Scientist: The target is a redoxin domain-containing protein from Actinomycetota.

Target sequence: MRKIIAIITCSLLLASCSAPSTKKSDAIGEIVSCTTINTDRITTKGTVLPCLDGGPGIVMEALRGPVVVNVWGSWCAPCIEEMPYFVALAETGKINIVGVDVEEKNVAAGKKFALSHGMNWPILYDPDGRTKALYGMGVPVTWYINAKGEVAYRHVGLVKSRKILFDEVRKYLDVDL

Starting binder: GLRFPNLTREDARRVLREVAREYGVSYSPRMDRDFDEWWREQQRLGRPNDELVRALEDFLEEMFR

Folding the sequences together gives this model.
Amino acid sequence: MRKIIAIITCSLLLASCSAPSTKKSDAIGEIVSCTTINTDRITTKGTVLPCLDGGPGIVMEALRGPVVVNVWGSWCAPCIEEMPYFVALAETGKINIVGVDVEEKNVAAGKKFALSHGMNWPILYDPDGRTKALYGMGVPVTWYINAKGEVAYRHVGLVKSRKILFDEVRKYLDVDL
Amino acid sequence: GLRFPNLTREDARRVLREVAREYGVSYSPRMDRDFDEWWREQQRLGRPNDELVRALEDFLEEMFR
């Protein structure tokens, strides 16, 4: 009888915890909004991508750096290998990262992948791969976009180490890491 | 440069897969469809083999640049 009462109490606490959807800052189940992405205010035509969180996104041509853009898909095995390096970069707090989730069958696949790999930065949703015309083909690909919105460097394929990623950020975006 | 005295579609696809692997790029169904579209365009243009080999080099350079 006493052990059964403890189990019921734990279950009720779990039901009460279902309201954590109102405490988004600590939840691992939340995709970051795209409202903080730096864009120019005059570029209104181009490739419009929504945010992976379901909210408003951006016109890709309006994107302004300094920013690291990481293009990935939930189907992409090399993307898993490099993701810890981007997590480490984000943890410095010294450079913005923008993800682009490409070629997805559904938004849930992209969300699950982003959450599973600790992507705590804005992610744009491009299920049809429309950004291919802007940034070229290849997944993963990493773009280093400067303050003028110019692509200073394009790293096609797997970023093979944390050192490579950090060196490219310093070199192409002039960030003190 | 690439050396093919008679470049076939399957040879060109094999080169694309090998270059993708070297870059650590995932060879997706989308990439496969884009290759097939590119190949059909080269055939529609009627490119002789030396121009086709050069076109493949340009395609790879643009894709992995």

All structures and outcomes here are computed, with nothing measured in a lab.

What does p.Val25Phe do in the binder?

Colleague: It is strongly disfavored by the calculation. Val25, in a binder loop, rests against the target's Gly138 and Val156. With phenylalanine, no reliable binding pose emerges, perhaps because the ring needs more room than this spot offers.

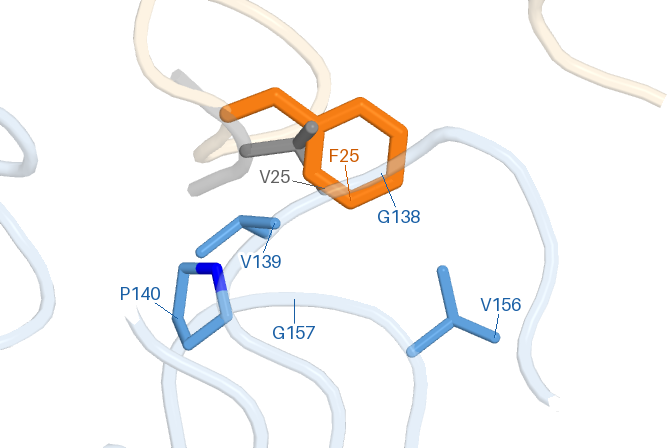
Binder p.Val25Phe near target Gly138, Val139 and Val156, with the old side chain gray, the new one orange and target residues blue. Only one of the repeated predictions is pictured each time, with dashes for its possible hydrogen bonds; the discussion ignores those that don't recur across predictions.

Scientist: And p.Asp34Glu, in the binder's second helix?

Colleague: It scores level with the start, so Asp34 stays. Both acids form a salt bridge with target Lys132 and touch target Met137. Binder Arg30 also reaches that methionine now, to no evident benefit.

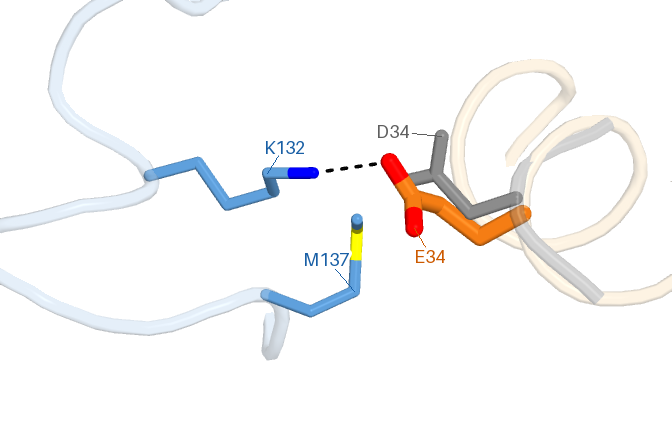
Binder p.Asp34Glu with target Lys132 and Met137.

Scientist: What about p.Tyr23Trp, in the first helix?

Colleague: The prediction hardly moves, and Tyr23 is kept. This position meets target Leu158 through a hydrogen bond between backbones, which either side chain allows.

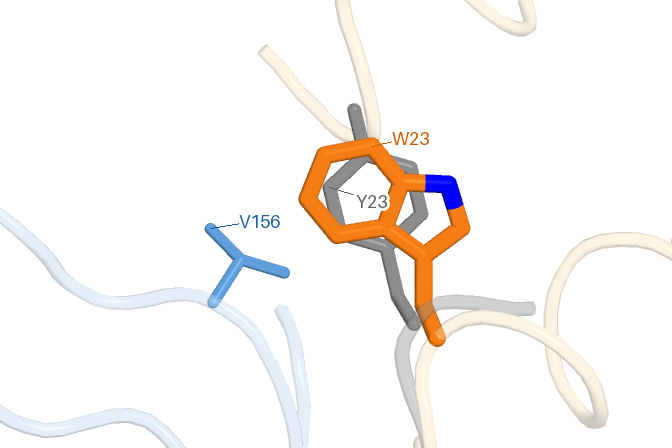
Binder p.Tyr23Trp beside target Val156.

Scientist: How does p.Val25Leu fare?

Colleague: It comes out far behind the start. As with phenylalanine, valine's fit against target Gly138 and Val156 gives way to an uncertain pose. Even a modest increase in size seems too much.

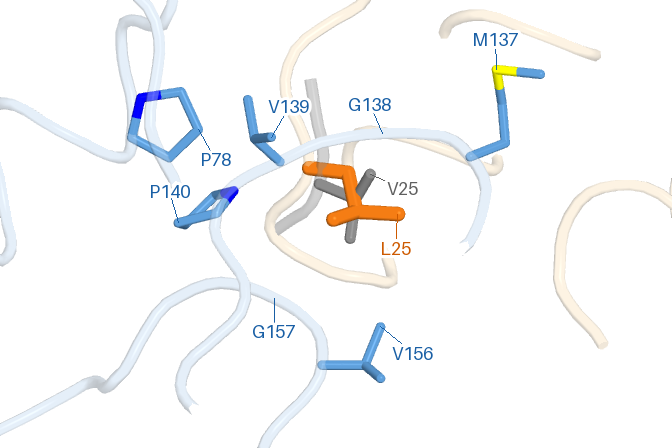
Binder p.Val25Leu near target Gly138, Val139 and Val156.

Scientist: Next door in that loop, what does p.Ser26Trp do?

Colleague: It ties with the start and is not retained. Serine touches target Trp75, while tryptophan also covers Cys76, Ala77 and Pro78, keeping the backbone bond to target Val139. Binder Val25 loses target Val156, however, which may offset the wider coverage.

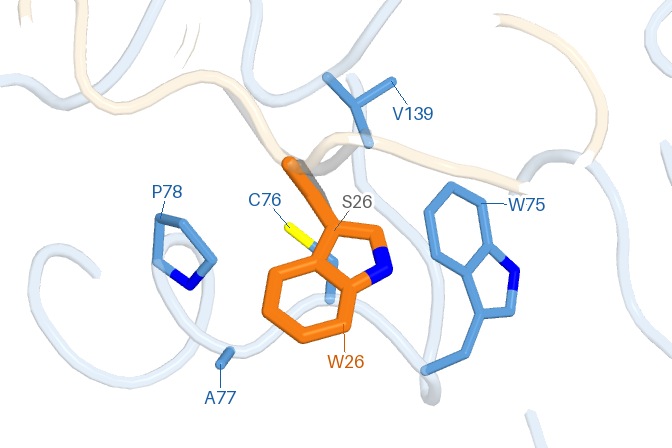
Binder p.Ser26Trp with target Trp75, Cys76, Ala77 and Pro78.

Scientist: And p.Met31Phe, in the second helix?

Colleague: This variant comes out ahead and becomes the best design so far. Both side chains lie against target Met137, but aromatic rings pair well with methionine sulfur. The ring may also settle the binder's loop: Tyr27 now touches target Met137, Ser28 bonds to it backbone to backbone, and Pro29 meets target Trp75. Binder Val25 loses its contact with target Val156.

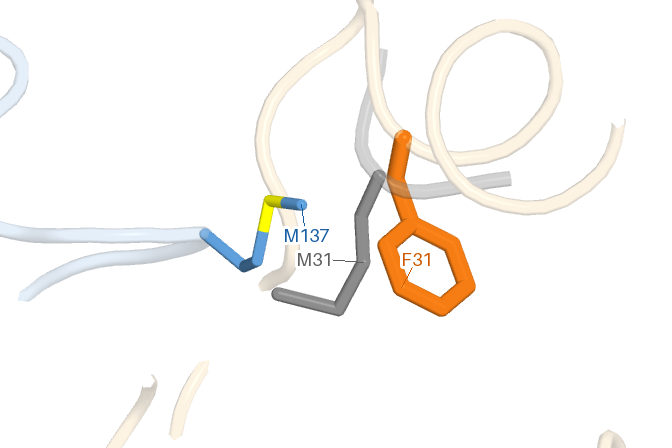
Binder p.Met31Phe with target Met137, the old binder laid onto the new pose.

Scientist: On that background, what about p.Ser26Gln?

Colleague: The calculation favors it, so it is carried forward. Serine here touches target Trp75 and Cys76. Glutamine keeps those contacts and the backbone bond to target Val139, reaches Pro78, and hydrogen-bonds to the target backbone at Trp75 and Ala77. Its length and amide tip plausibly suit this loop's exposed backbone.

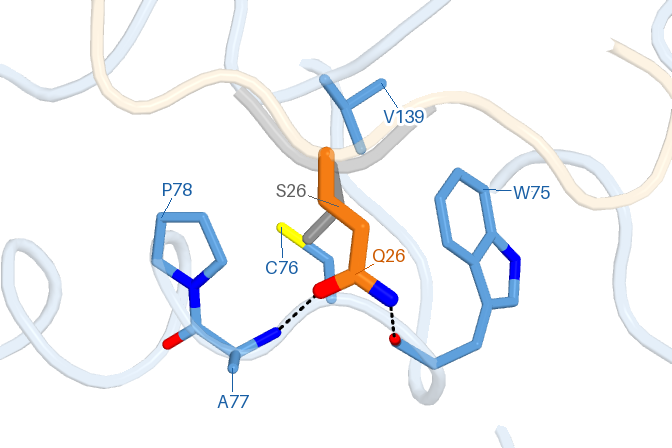
Binder p.Ser26Gln with target Trp75, Cys76, Ala77 and Pro78.

Scientist: What happens with p.Gln26Leu?

Colleague: It scores far below the best design so far. Leucine touches the same target residues but cannot make the side-chain hydrogen bonds, a likely cost. Elsewhere, binder Pro29 loses target Glu103, while Val25 regains target Val156.

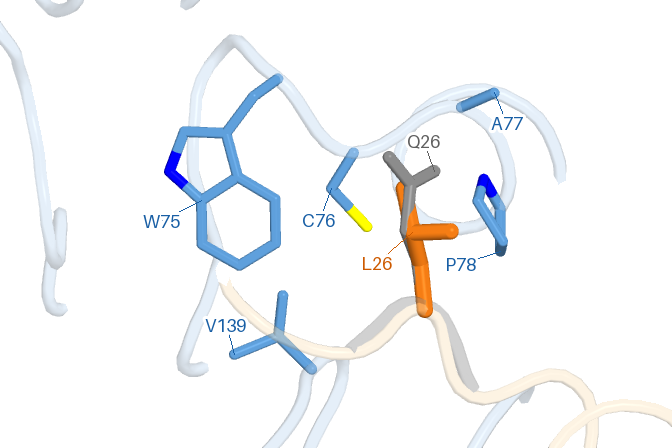
Binder p.Gln26Leu with target Trp75, Cys76, Ala77 and Pro78.

Scientist: And p.Val25Thr?

Colleague: It comes out behind, so valine stays. The contact shifts from target Gly138 to Val139. Threonine has nearly valine's shape but replaces a methyl with a hydroxyl, suggesting that this position needs to be nonpolar as well as small.

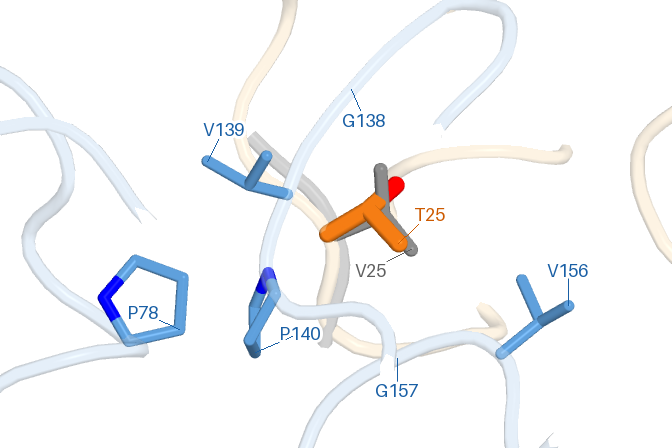
Binder p.Val25Thr near target Gly138, Val139 and Val156.

Scientist: What does p.Glu22Met do, in the first helix?

Colleague: The calculation disfavors it heavily. Either residue only grazes target Lys160, so direct contacts do not explain the drop. Farther along the binder, Gln26 loses its bond to target Trp75, Tyr27 leaves target Met137, and Ser28 loses a bond to target Glu103. Binder Arg30 also nears the like charge of target Lys132.

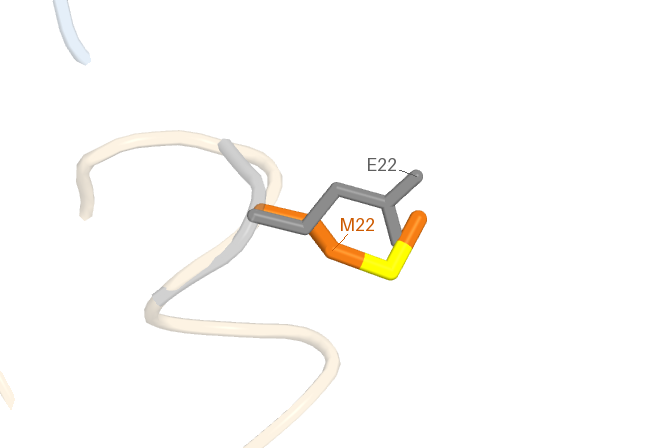
Binder p.Glu22Met, with no target residue close enough to be drawn.

Scientist: And p.Arg65Ile, at the binder's C-terminus?

Colleague: The outcome is essentially unchanged, and Arg65 remains. Arginine only brushes target Arg154, whereas isoleucine rests against it. That added contact at the chain's end appears to matter little.

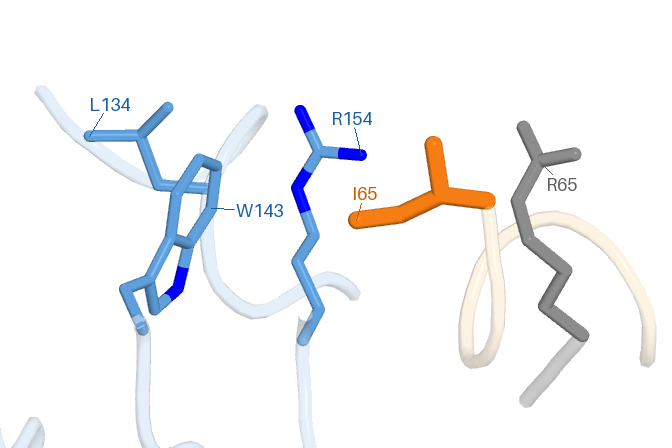
Binder p.Arg65Ile with target Leu134, Trp143 and Arg154, the old binder laid onto the new pose.

Scientist: How does p.Gln26Arg compare?

Colleague: It falls far behind in the prediction. Glutamine's hydrogen bonds and packing along the target's Trp75 loop give way to no dependable pose. Tryptophan was tolerated earlier, so bulk alone is an unlikely cause, and the positive charge may be unwelcome.

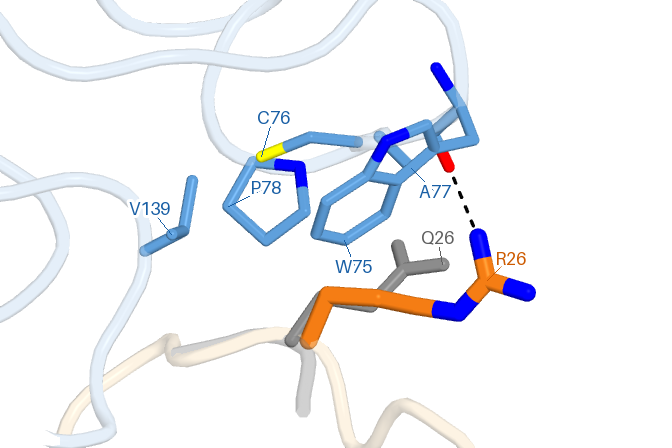
Binder p.Gln26Arg near target Trp75, Cys76, Ala77 and Pro78.

Scientist: What about p.Ala20Phe, in the first helix?

Colleague: It scores above the best design so far and takes its place. Alanine has no consistent target contact, but phenylalanine reaches target Met137, probably enclosing it more fully. Binder Val25 now touches target Val139, and Arg30's backbone bonds to target Glu103. Binder Tyr27 leaves Met137, and Gln26 loses its side-chain bonds to target Trp75 and Ala77, so those are apparently dispensable in this setting.

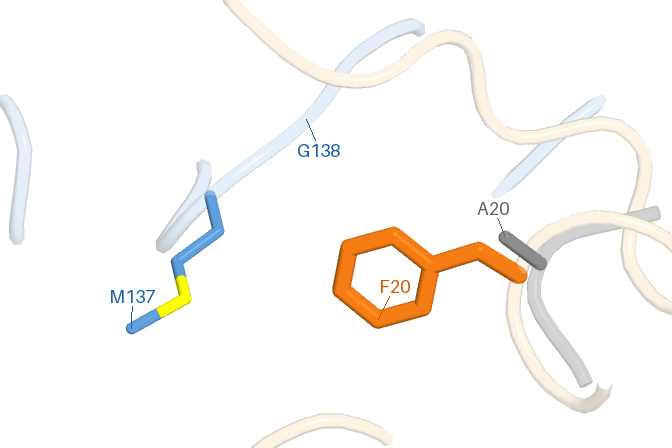
Binder p.Ala20Phe with target Met137 and Gly138.

Scientist: And p.Ser28Thr, in the loop?

Colleague: It makes no real difference, so serine stays. Both touch target Trp75 and bond to Met137 through the backbone. Threonine trades serine's hydrogen bond to target Glu103 for packing against Glu103, Tyr135, Met137 and Gly138, seemingly an even exchange.

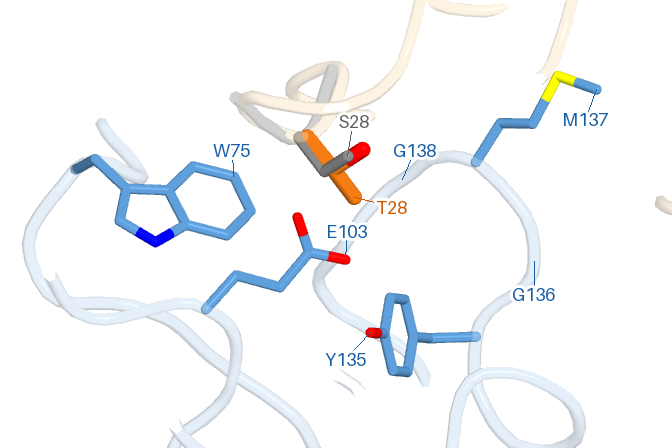
Binder p.Ser28Thr with target Trp75, Glu103, Tyr135, Met137 and Gly138.

Scientist: What about p.Ser28His?

Colleague: That variant is sharply disfavored. Histidine adds packing and a bond to the backbone of target Met137, but lacks serine's bond to target Glu103. Threonine lacks it too, so a likelier cause is the ring displacing its neighbors: binder Arg30 loses its hold on Glu103, and Val25 leaves target Val139.

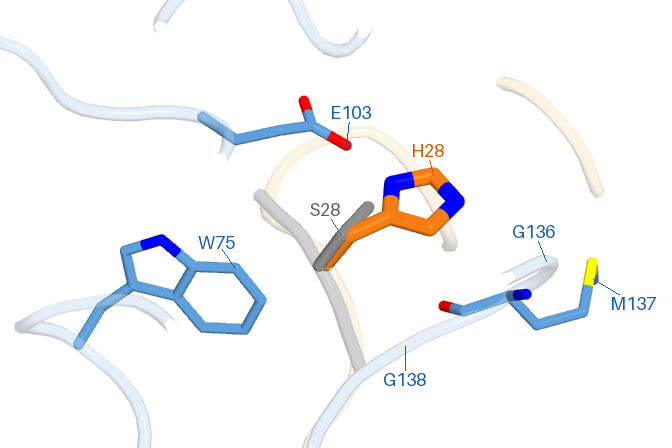
Binder p.Ser28His with target Trp75, Glu103, Met137 and Gly138.

Scientist: In the third helix, what does p.Met63Tyr do?

Colleague: It comes out ahead and is adopted. Methionine offers a backbone hydrogen bond to target Arg154. Tyrosine keeps that, lies against target Tyr135 and Val156, and hydrogen-bonds to the target backbone at Tyr135 and Gly138. A ring with a polar tip seems well matched to this mixed surface. Binder Val25 also shifts from target Val139 to Val156.

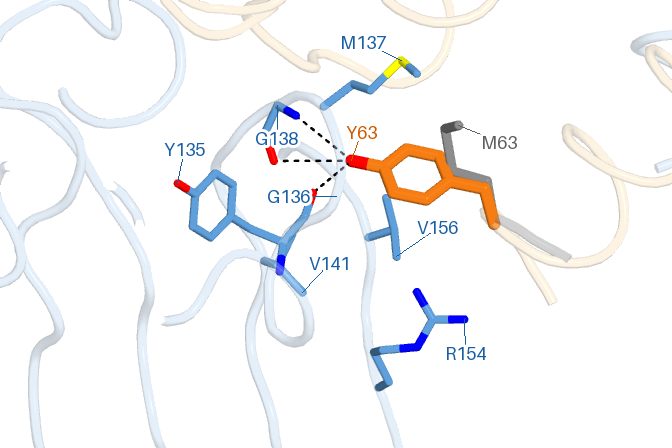
Binder p.Met63Tyr with target Tyr135, Gly138, Arg154 and Val156, the old binder laid onto the new pose.

Scientist: And p.Phe64Ile beside it?

Colleague: It scores below the best design so far. Phenylalanine rests on target Val156, which the shorter isoleucine scarcely reaches, and binder Val25 loses that contact too. Binder Arg30 swaps its backbone bond to target Glu103 for a salt bridge, and Tyr63 gains target Gly136, but these apparently cannot make up for uncovering Val156.

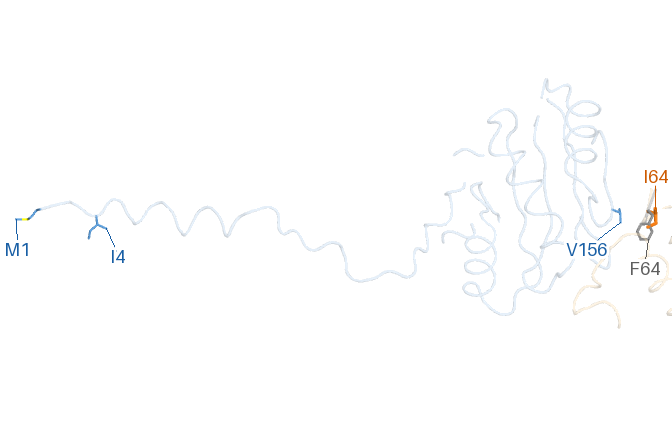
Binder p.Phe64Ile with target Met1, Ile4 and Val156.

Scientist: What does p.Phe31Leu do?

Colleague: It lands far behind in the prediction. Leucine still touches target Met137, but binder Asp34 no longer does, Val25 loses target Val156, and Ser28 loses its bond to target Glu103. Binder Arg30 gains a salt bridge to Glu103 and Tyr63 meets target Gly136, without rescuing it. Since phenylalanine also beats methionine here, the flat ring probably helps organize the surrounding interface.

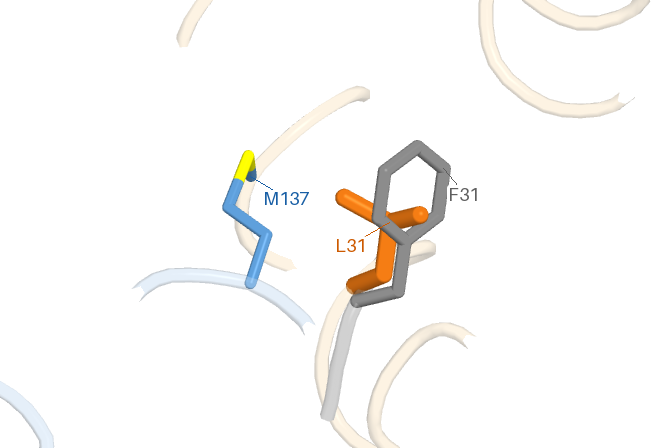
Binder p.Phe31Leu with target Met137.

Scientist: Which design is best overall?

Colleague: The one combining the substitutions p.Met31Phe, p.Ser26Gln, p.Ala20Phe and p.Met63Tyr. It scores far above the start and has a confidently predicted interface.

Final binder: GLRFPNLTREDARRVLREVFREYGVQYSPRFDRDFDEWWREQQRLGRPNDELVRALEDFLEEYFR

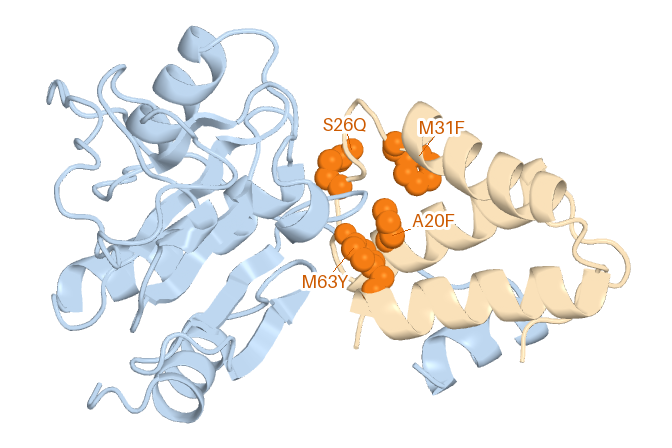
The final complex, with the target pale blue, the binder pale orange and side chains that differ from the start as orange spheres.

Scientist: So what does this target want from a binder?

Colleague: The predictions favor aromatic rings around target Met137, supplied by binder Phe20 and Phe31 alongside Phe59. They also favor tyrosine at binder position 63, to pack and bond near target Tyr135, and phenylalanine at 64 to cover target Val156.

Backbone hydrogen bonds anchor binder residues 23 and 24 to target Leu158, 26 to Val139, and 28 to Met137. Along that stretch of binder, the calculation prefers small, nonpolar valine at 25, neutral, polar glutamine at 26 beside target Trp75, and compact serine or threonine at 28. Either acid at binder position 34 can pair with target Lys132.

The changes to avoid in the binder are a larger or polar residue at 25, leucine or arginine at 26, histidine at 28, and an aliphatic replacement for the ring at 31 or 64. Binder Glu22 is also worth keeping over methionine, though its own contacts do not show why.